User: The target is Trm112p-like protein from Archaea, possibly a single domain of it.

Target sequence: MNKTMTDILACPIDKNHPLELFEINEKSDIVSEGVLFCPKCTRFYPIIEEIPIMLPDELRDKKQEMEFLENFKDKLPEKIITKAKPWHL

Starting minibinder: GLSLLQRLRRRMEMEKEKIEKLLEKIGSKEGLKAFEEVWNIVMNAKDKDAEAALILYVRFNTNYLPDEIKKHQ

Predicted starting complex, target first:
């Protein structure tokens, strides 16, 4: 994901803008892994292989996203890891 | 490994049926038409246009999926 996409992205649930960007890994200034966080509804949206997963809860893959959180728990704040919606560790 | 466009296409293919079923369930004819248009753009895109294709897909999700769900819940 190009970081400038944060200028145009809004929470798919409540349309809140801007989302908070937490970068985990990047390549050539492109975020490969990270989190977009909505401070209004407290939902997180993982960035996986450069793609932000901007989907409603029922279309998301809980198993994949719980594995994502476990893999990166030491690189993300507690408001995401232990408190975010739709699921957390 | 895979290019950005190949990864986007793979993810869209995994999500296609769920997205279409959701849009049908909520009766969003506009959403189904918009999804078909974004699908065709992404599937016919070239690597130089991969970021623009990603933007279109993510904006489609934001514009058509959550609003229609909230409307019918």
């Amino acid at each position: 994901m190009n970081k400038t996409m944060t200028d145009i992205l809004a929470c798919p649930i409540d349309k809140n803008h801007p989302l908070e960007l937490f970068e985990i890994n990047e390549k050539s200034d492109i975020v490969s892994e990270g989190v977009l966080f909505c401070p209004k509804c407290t939902r997180f949206y993982p960035i996986i292989e450069e793609i932000p997963i901007m989907l409603p809860d029922e279309l998301r893959d809980k198993k994949q996203e719980m594995e994502f959180l476990e893999n990166f728990k030491d690189k993300l704040p507690e408001k995401i890891i232990t408190k975010a919606k739709p699921w957390h560790l | 490994g895979l290019s950005l466009l190949q990864r986007l296409r793979r993810r869209m293919e995994m999500e296609k049926e769920k997205i279409e079923k959701l849009l049908e369930k909520i009766g969003s004819k506009e959403g189904l038409k918009a999804f078909e248009e974004v699908w065709n753009i992404v599937m016919n895109a070239k690597d130089k246009d991969a970021e623009a294709a990603l933007i279109l897909y993510v904006r489609f999700n934001t514009n058509y999926l959550p609003d229609e769900i909230k409307k019918h819940q």

Every structure and binding effect here is computed by a prediction model, not measured.

With the starting design as the reference, what do the binder mutations R7->H, I19->L, Y57->R and I69->E do together?

Advisor: R7 forms a salt bridge with target E50 and a hydrogen bond to the backbone of target E49, while I19, Y57 and I69 only graze target L59, L55 and E58, respectively. Predicted binding is greatly reduced. The model cannot place this variant reliably, so no single mutation can be blamed.

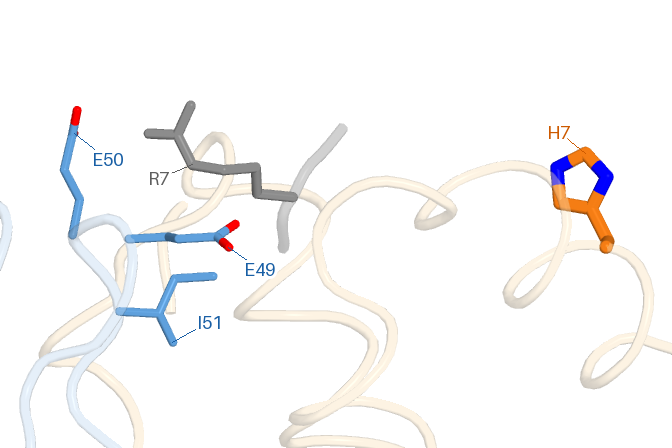
R7->H laid onto the reference pose near target E49, E50 and I51, with the old side chain gray, the new one orange and target residues blue. Only one of the repeated predictions is pictured each time, with dashes for its possible hydrogen bonds; some don't hold up in repeat predictions, and the text doesn't count them.

User: What about V58->Y?

Advisor: V58, in helix 3, rests against target L9, P52 and M54. The variant ranks about the same, so valine stays. Tyrosine trades target M54 for M5, and contacts elsewhere come and go, apparently canceling out.

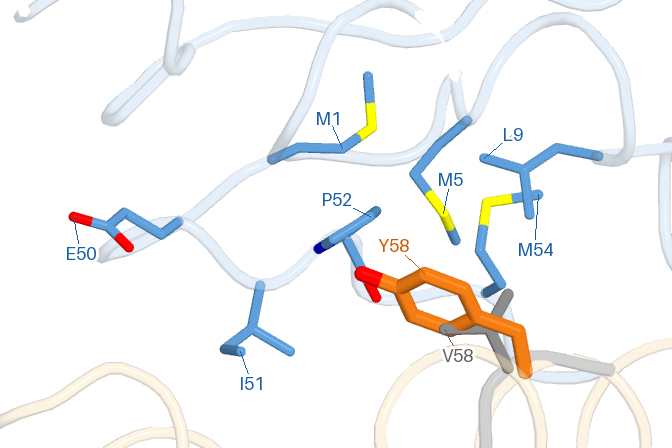
V58->Y among target M5, L9, P52 and M54.

User: And N61->L?

Advisor: N61, also in helix 3, lies against target L55. The predicted effect is strongly positive, and this variant becomes the reference. Leucine touches both M54 and L55 of the target, and the binder's neighboring T62 now reaches M54 too. A nonpolar side chain probably suits this greasy patch better than an amide, which is costly to bury without hydrogen bond partners.

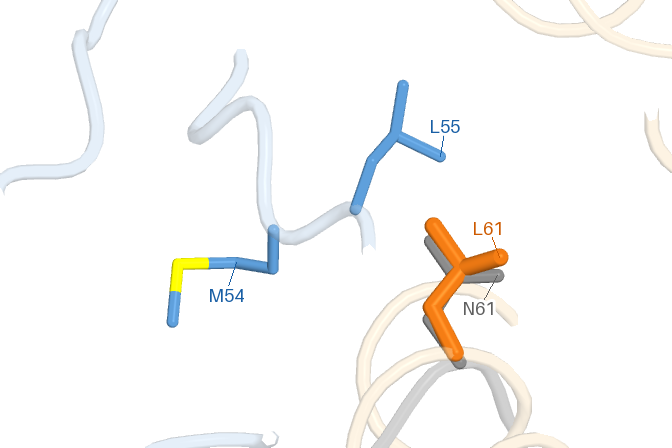
N61->L beside target M54 and L55.

User: How does I55->F fare?

Advisor: I55, in helix 3, contacts M5 and I8 on a target helix. Predicted binding is essentially unchanged, and the mutation is not kept. Phenylalanine retains target I8 but loses M5, so the larger ring seems to add nothing useful.

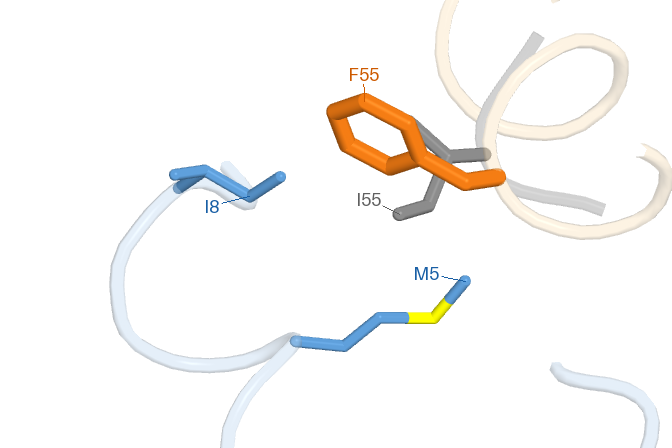
I55->F next to target M5 and I8.

User: What happens with R7->N, L54->N, L61->V and T62->V combined?

Advisor: R7 meets target E49, E50 and I51, and L54 sits on target M5, I51 and P52. L61 and T62 together cover target P12, M54 and L55. This variant is far inferior by the score and is dropped. No dependable binding geometry emerges. Putting polar asparagine into the hydrophobic surroundings of binder position 54 is a plausible cause, but the mutations are not separated.

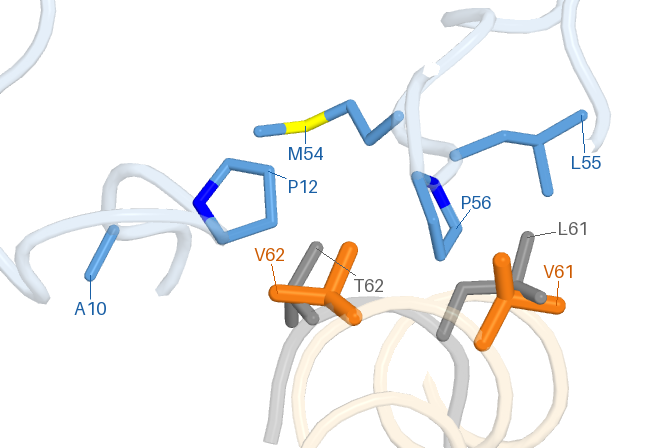
T62->V and L61->V with target A10, P12, M54, L55 and P56.

User: What does N63->K do?

Advisor: N63, in helix 3, just brushes target K15. The predicted effect is neutral, and the reference stands. The new lysine puts a positive charge near that of target K15, but two flexible side chains can perhaps avoid much repulsion.

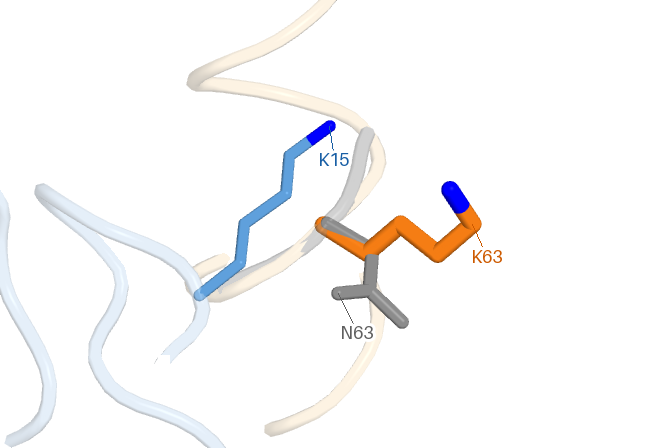
N63->K near target K15.

User: How about L8->I, R10->N, E15->I and K18->L, all in helix 1?

Advisor: L8 touches target I51, R10 forms a salt bridge with target E49, and E15 leans on target L55. K18 lies against target L59 and hydrogen bonds to its backbone. The variant ranks far worse and is discarded. I8, I15 and L18 keep their packing partners, but the salt bridge and that hydrogen bond vanish, and binder L22 and L61 lose target L59 and M54, respectively. The polar links may matter, though their share of the loss is unknown.

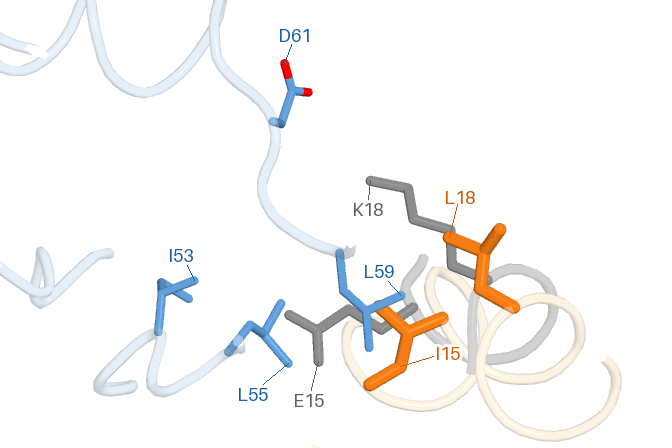
K18->L and E15->I with target I53, L55, L59 and D61.

User: And L4->G, R59->I, P66->M and I69->L?

Advisor: P66 sits against target P12. The others make only glancing contact: L4 with target E50 and I51, R59 with target I8, and I69 with target P56 and E58. This is expected to be a much weaker binder, so the reference holds. Its placement on the target is uncertain, and the modest original contacts do not explain so large a drop.

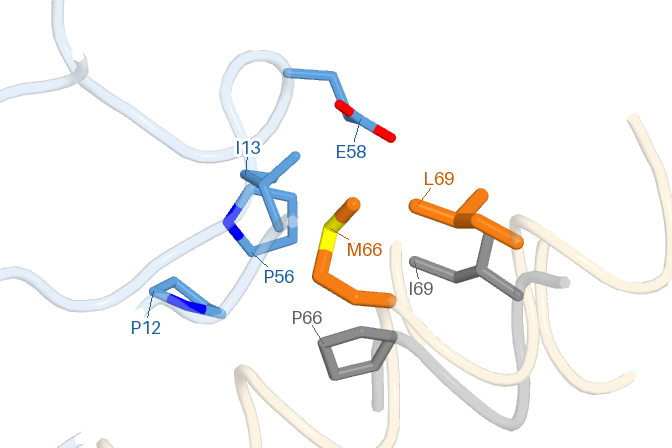
P66->M and I69->L near target P12, I13, P56 and E58.

User: What comes of T62->I?

Advisor: T62, in helix 3, contacts target P12 and M54. Predicted binding is improved, making this the new reference. Isoleucine keeps both partners, adds target L9 and has a backbone hydrogen bond to target K15. Binder V58 meanwhile shifts from target L9 and M54 to M5. Isoleucine is branched like threonine but larger and without the hydroxyl, so it likely fills this nonpolar site better.

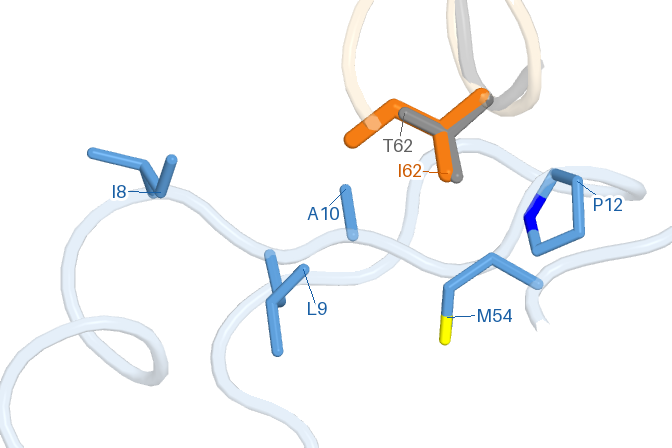
T62->I among target I8, L9, A10, P12 and M54.

User: What about R59->L?

Advisor: R59, in helix 3, now lies along target I8. The variant is level with the reference by the score and is not adopted. Leucine only skims that residue, suggesting that little depends on this contact.

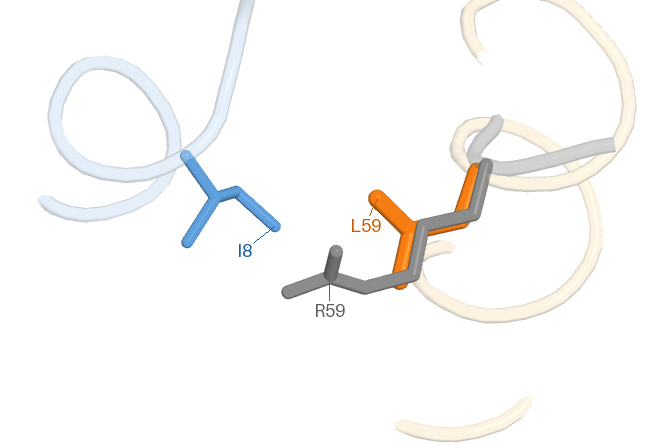
R59->L beside target I8.

User: How does R11->Y compare?

Advisor: R11, in helix 1, stretches over target I51 and I53 and hydrogen bonds to target Q64. The predicted effect is strongly negative, so arginine stays. Tyrosine still covers both isoleucines, but the hydrogen bond is gone and binder R7 slips off target I51. The site probably favors arginine's pairing of a long nonpolar stem with a charged, hydrogen-donating tip.

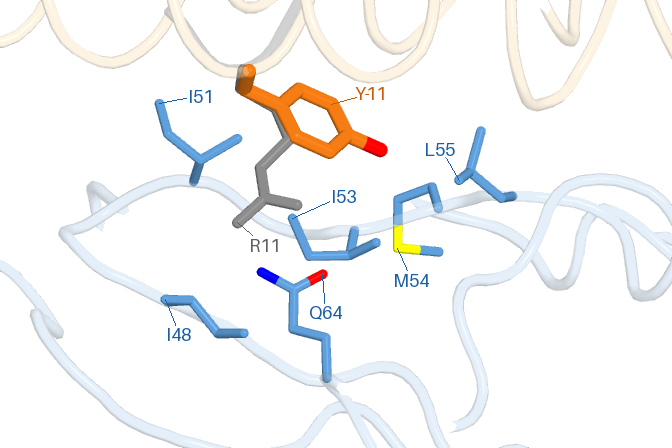
R11->Y with target I48, I51, I53 and Q64.

User: And R7->L?

Advisor: R7, one turn earlier, contacts target E49 and I51 and pairs its charge with target E50. Predicted binding hardly moves, and the reference is retained. Leucine touches all three without a salt bridge, and binder L8 gains contact with target I51. Either the salt bridge contributes little or the added packing compensates.

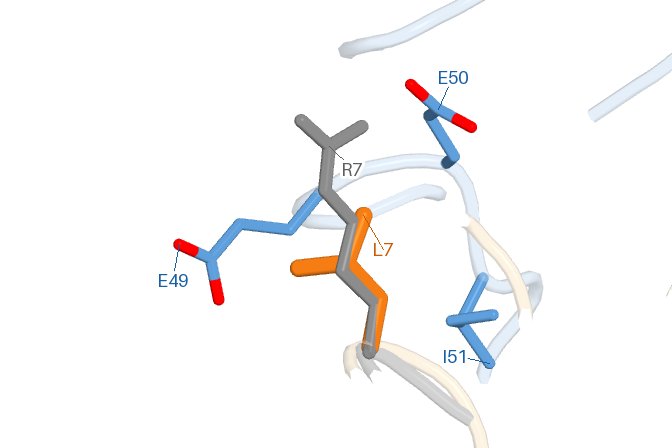
R7->L against target E49, E50 and I51.

User: What is the effect of E51->T?

Advisor: Binder E51, in helix 3, has only faint contact with target N2, T4 and M5. The variant ranks worse and is set aside. Threonine makes no consistent contact, and binder I62 loses its backbone hydrogen bond to target K15. That distant change may reflect a small shift in how the helix sits, since the local contacts explain little.

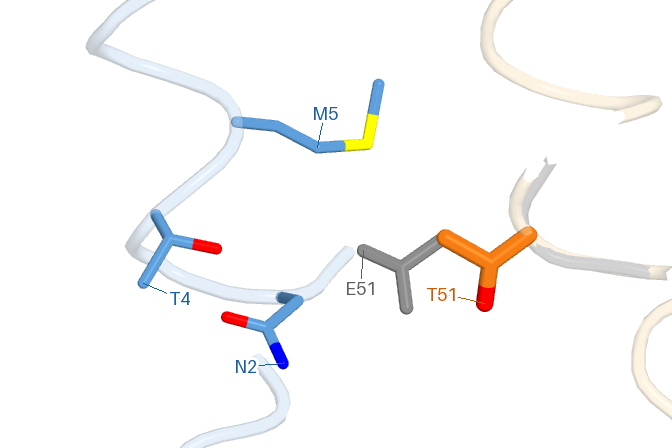
E51->T near target N2, T4 and M5.

User: What does R11->M give?

Advisor: R11 is the arginine that spans target I51 and I53 and bonds to Q64. Predicted binding is sharply reduced, and the mutation is rejected. Methionine keeps the isoleucine contacts but not the hydrogen bond. Binder R10 also loses its salt bridge, while R7 and V58 lose some packing. Tyrosine and methionine together suggest that nonpolar contact alone is not enough here.

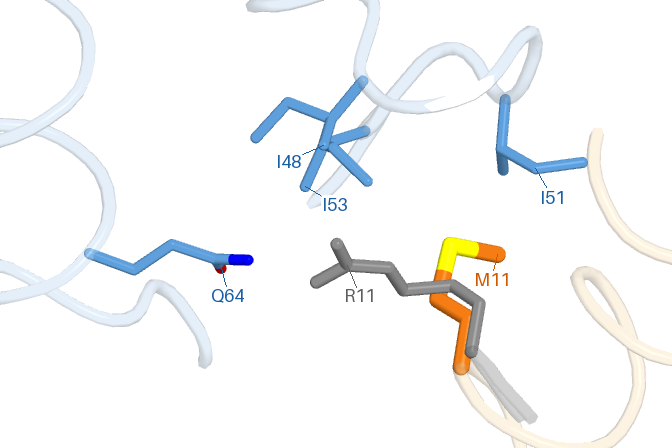
R11->M with target I48, I51, I53 and Q64.

User: How about E15->K?

Advisor: E15, in helix 1, rests on target L55. The variant is inferior by the score, so glutamate remains. Lysine keeps that contact and adds a hydrogen bond to the backbone of target L59, but binder K18 stops packing against L59 and binder R7 leaves target I51. Another positive charge between the binder's R11 and K18 may unsettle this face of the helix.

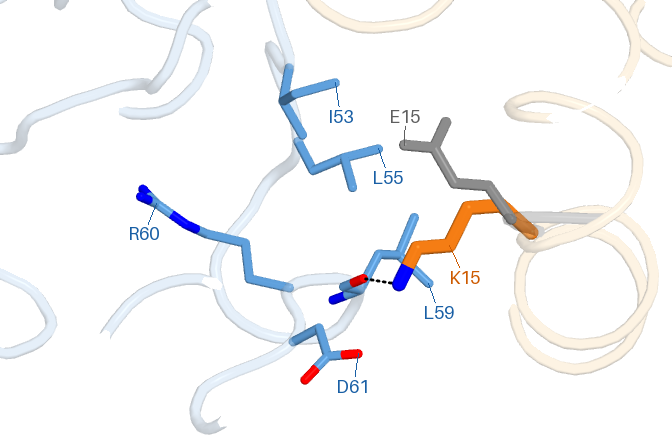
E15->K near target I53, L55, L59, R60 and D61.

User: And L61->I?

Advisor: L61 covers target M54 and L55. The two designs rank about equally, and leucine stays. Isoleucine reaches the same partners, so nonpolar character at this size seems to count for more than the exact branching.

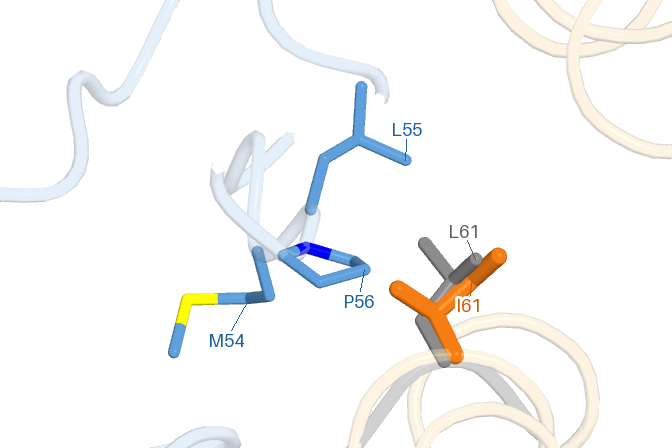
L61->I beside target M54, L55 and P56.

User: What happens with L22->E, I55->K, P66->A and D67->P?

Advisor: L22, in helix 1, touches target L59. In helix 3, I55 meets target I8, P66 meets target P12, and D67 forms a salt bridge with target K15. This variant is expected to be a stronger binder, and all four mutations enter the reference.

E22 still touches target L59, K55 spans target M5 and I8, and A66 contacts target P12 and P56, while P67 gives up the salt bridge. Elsewhere, binder L8 gains target I51, I62 gains target A10, and K18 hydrogen bonds to the backbone of target R60. Moving the proline may let the binder settle more closely, but no mutation can be credited alone.

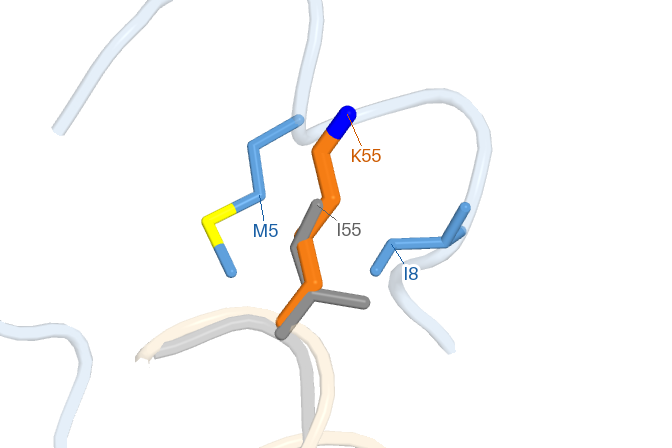
I55->K next to target M5 and I8.

User: What about K70->V?

Advisor: K70, late in helix 3, is only just within reach of target I13. The predicted effect is negligible, so lysine is kept. Valine's contact is equally light, as might be expected at the rim of an interface. Binder R7 regains its salt bridge with target E50, without evident benefit.

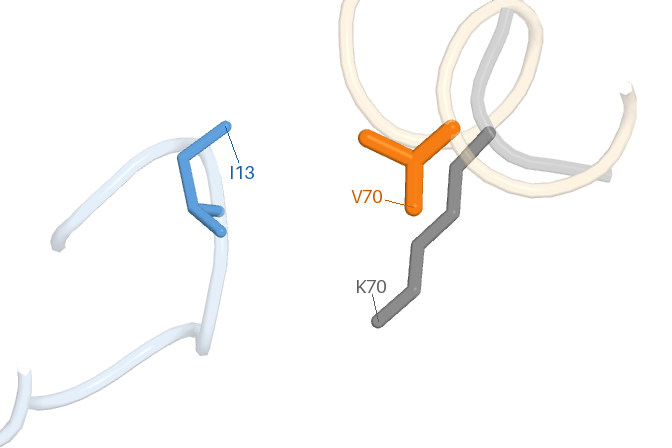
K70->V near target I13.

User: How do R7->M, L8->F, R11->N and K55->M fare together?

Advisor: R7, L8 and R11 gather around target I51, with R7 also touching target E49 and R11 reaching target I53 and Q64. K55 lies across target M5 and I8. The variant ranks much worse and is not carried forward. The model finds no trustworthy arrangement for the pair. Losing R11 is a likely contributor, given its single replacements, though the other mutations may add to the effect.

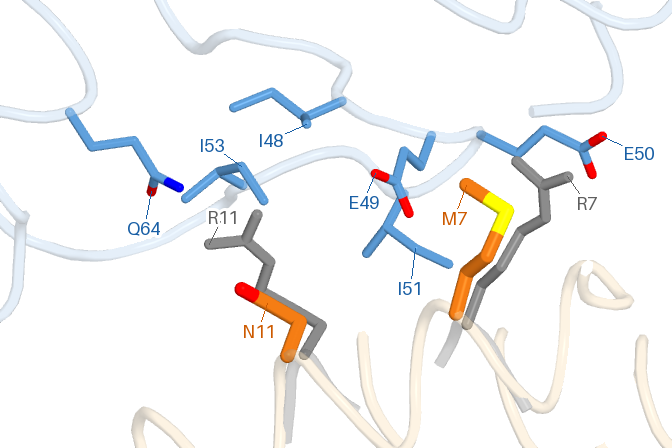
R11->N and R7->M laid onto the reference pose near target E49, E50, I51, I53 and Q64.

User: Which design is best overall?

Advisor: It is the reference carrying L22->E, I55->K, N61->L, T62->I, P66->A and D67->P. It is far superior to the starting design by the score, and its interface is predicted with confidence.

Final sequence: GLSLLQRLRRRMEMEKEKIEKELEKIGSKEGLKAFEEVWNIVMNAKDKDAEAALKLYVRFLINYLAPEIKKHQ

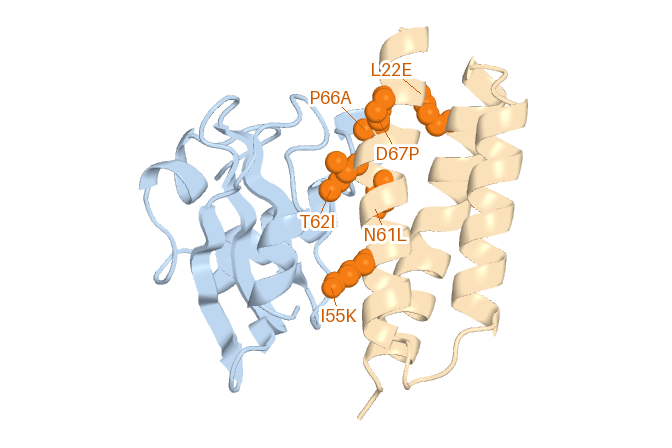
The whole final complex, with the target pale blue, the binder pale orange and side chains that differ from the start as orange spheres.

User: What does this target want from a binder?

Advisor: The predictions favor a nonpolar face on helix 3 against target M5, L9, P12, P52, M54 and L55. The clearest gains come from replacing polar residues there: binder position 61 takes leucine or isoleucine, and position 62 prefers isoleucine to threonine. Binder L54 and V58 complete that face, with tyrosine tolerated at 58.

On helix 1, they favor long side chains that combine packing with polar bonds. Binder R11 is the best supported, covering target I51 and I53 while bonding to Q64. Binder R10, paired with target E49, and K18, bonded to the target backbone around L59 and R60, also look worth keeping, though they are changed only within a group.

Binder positions 7, 55, 59, 63 and 70 each accept a single replacement with little predicted effect, and making them more hydrophobic, where tried, brings no gain. E22, K55, A66 and P67 are supported only as a set. The predictions argue against replacing the binder's R11, reversing the charge of its E15 or shortening its E51 to threonine, and they suggest caution about polar or smaller residues in the nonpolar center of helix 3.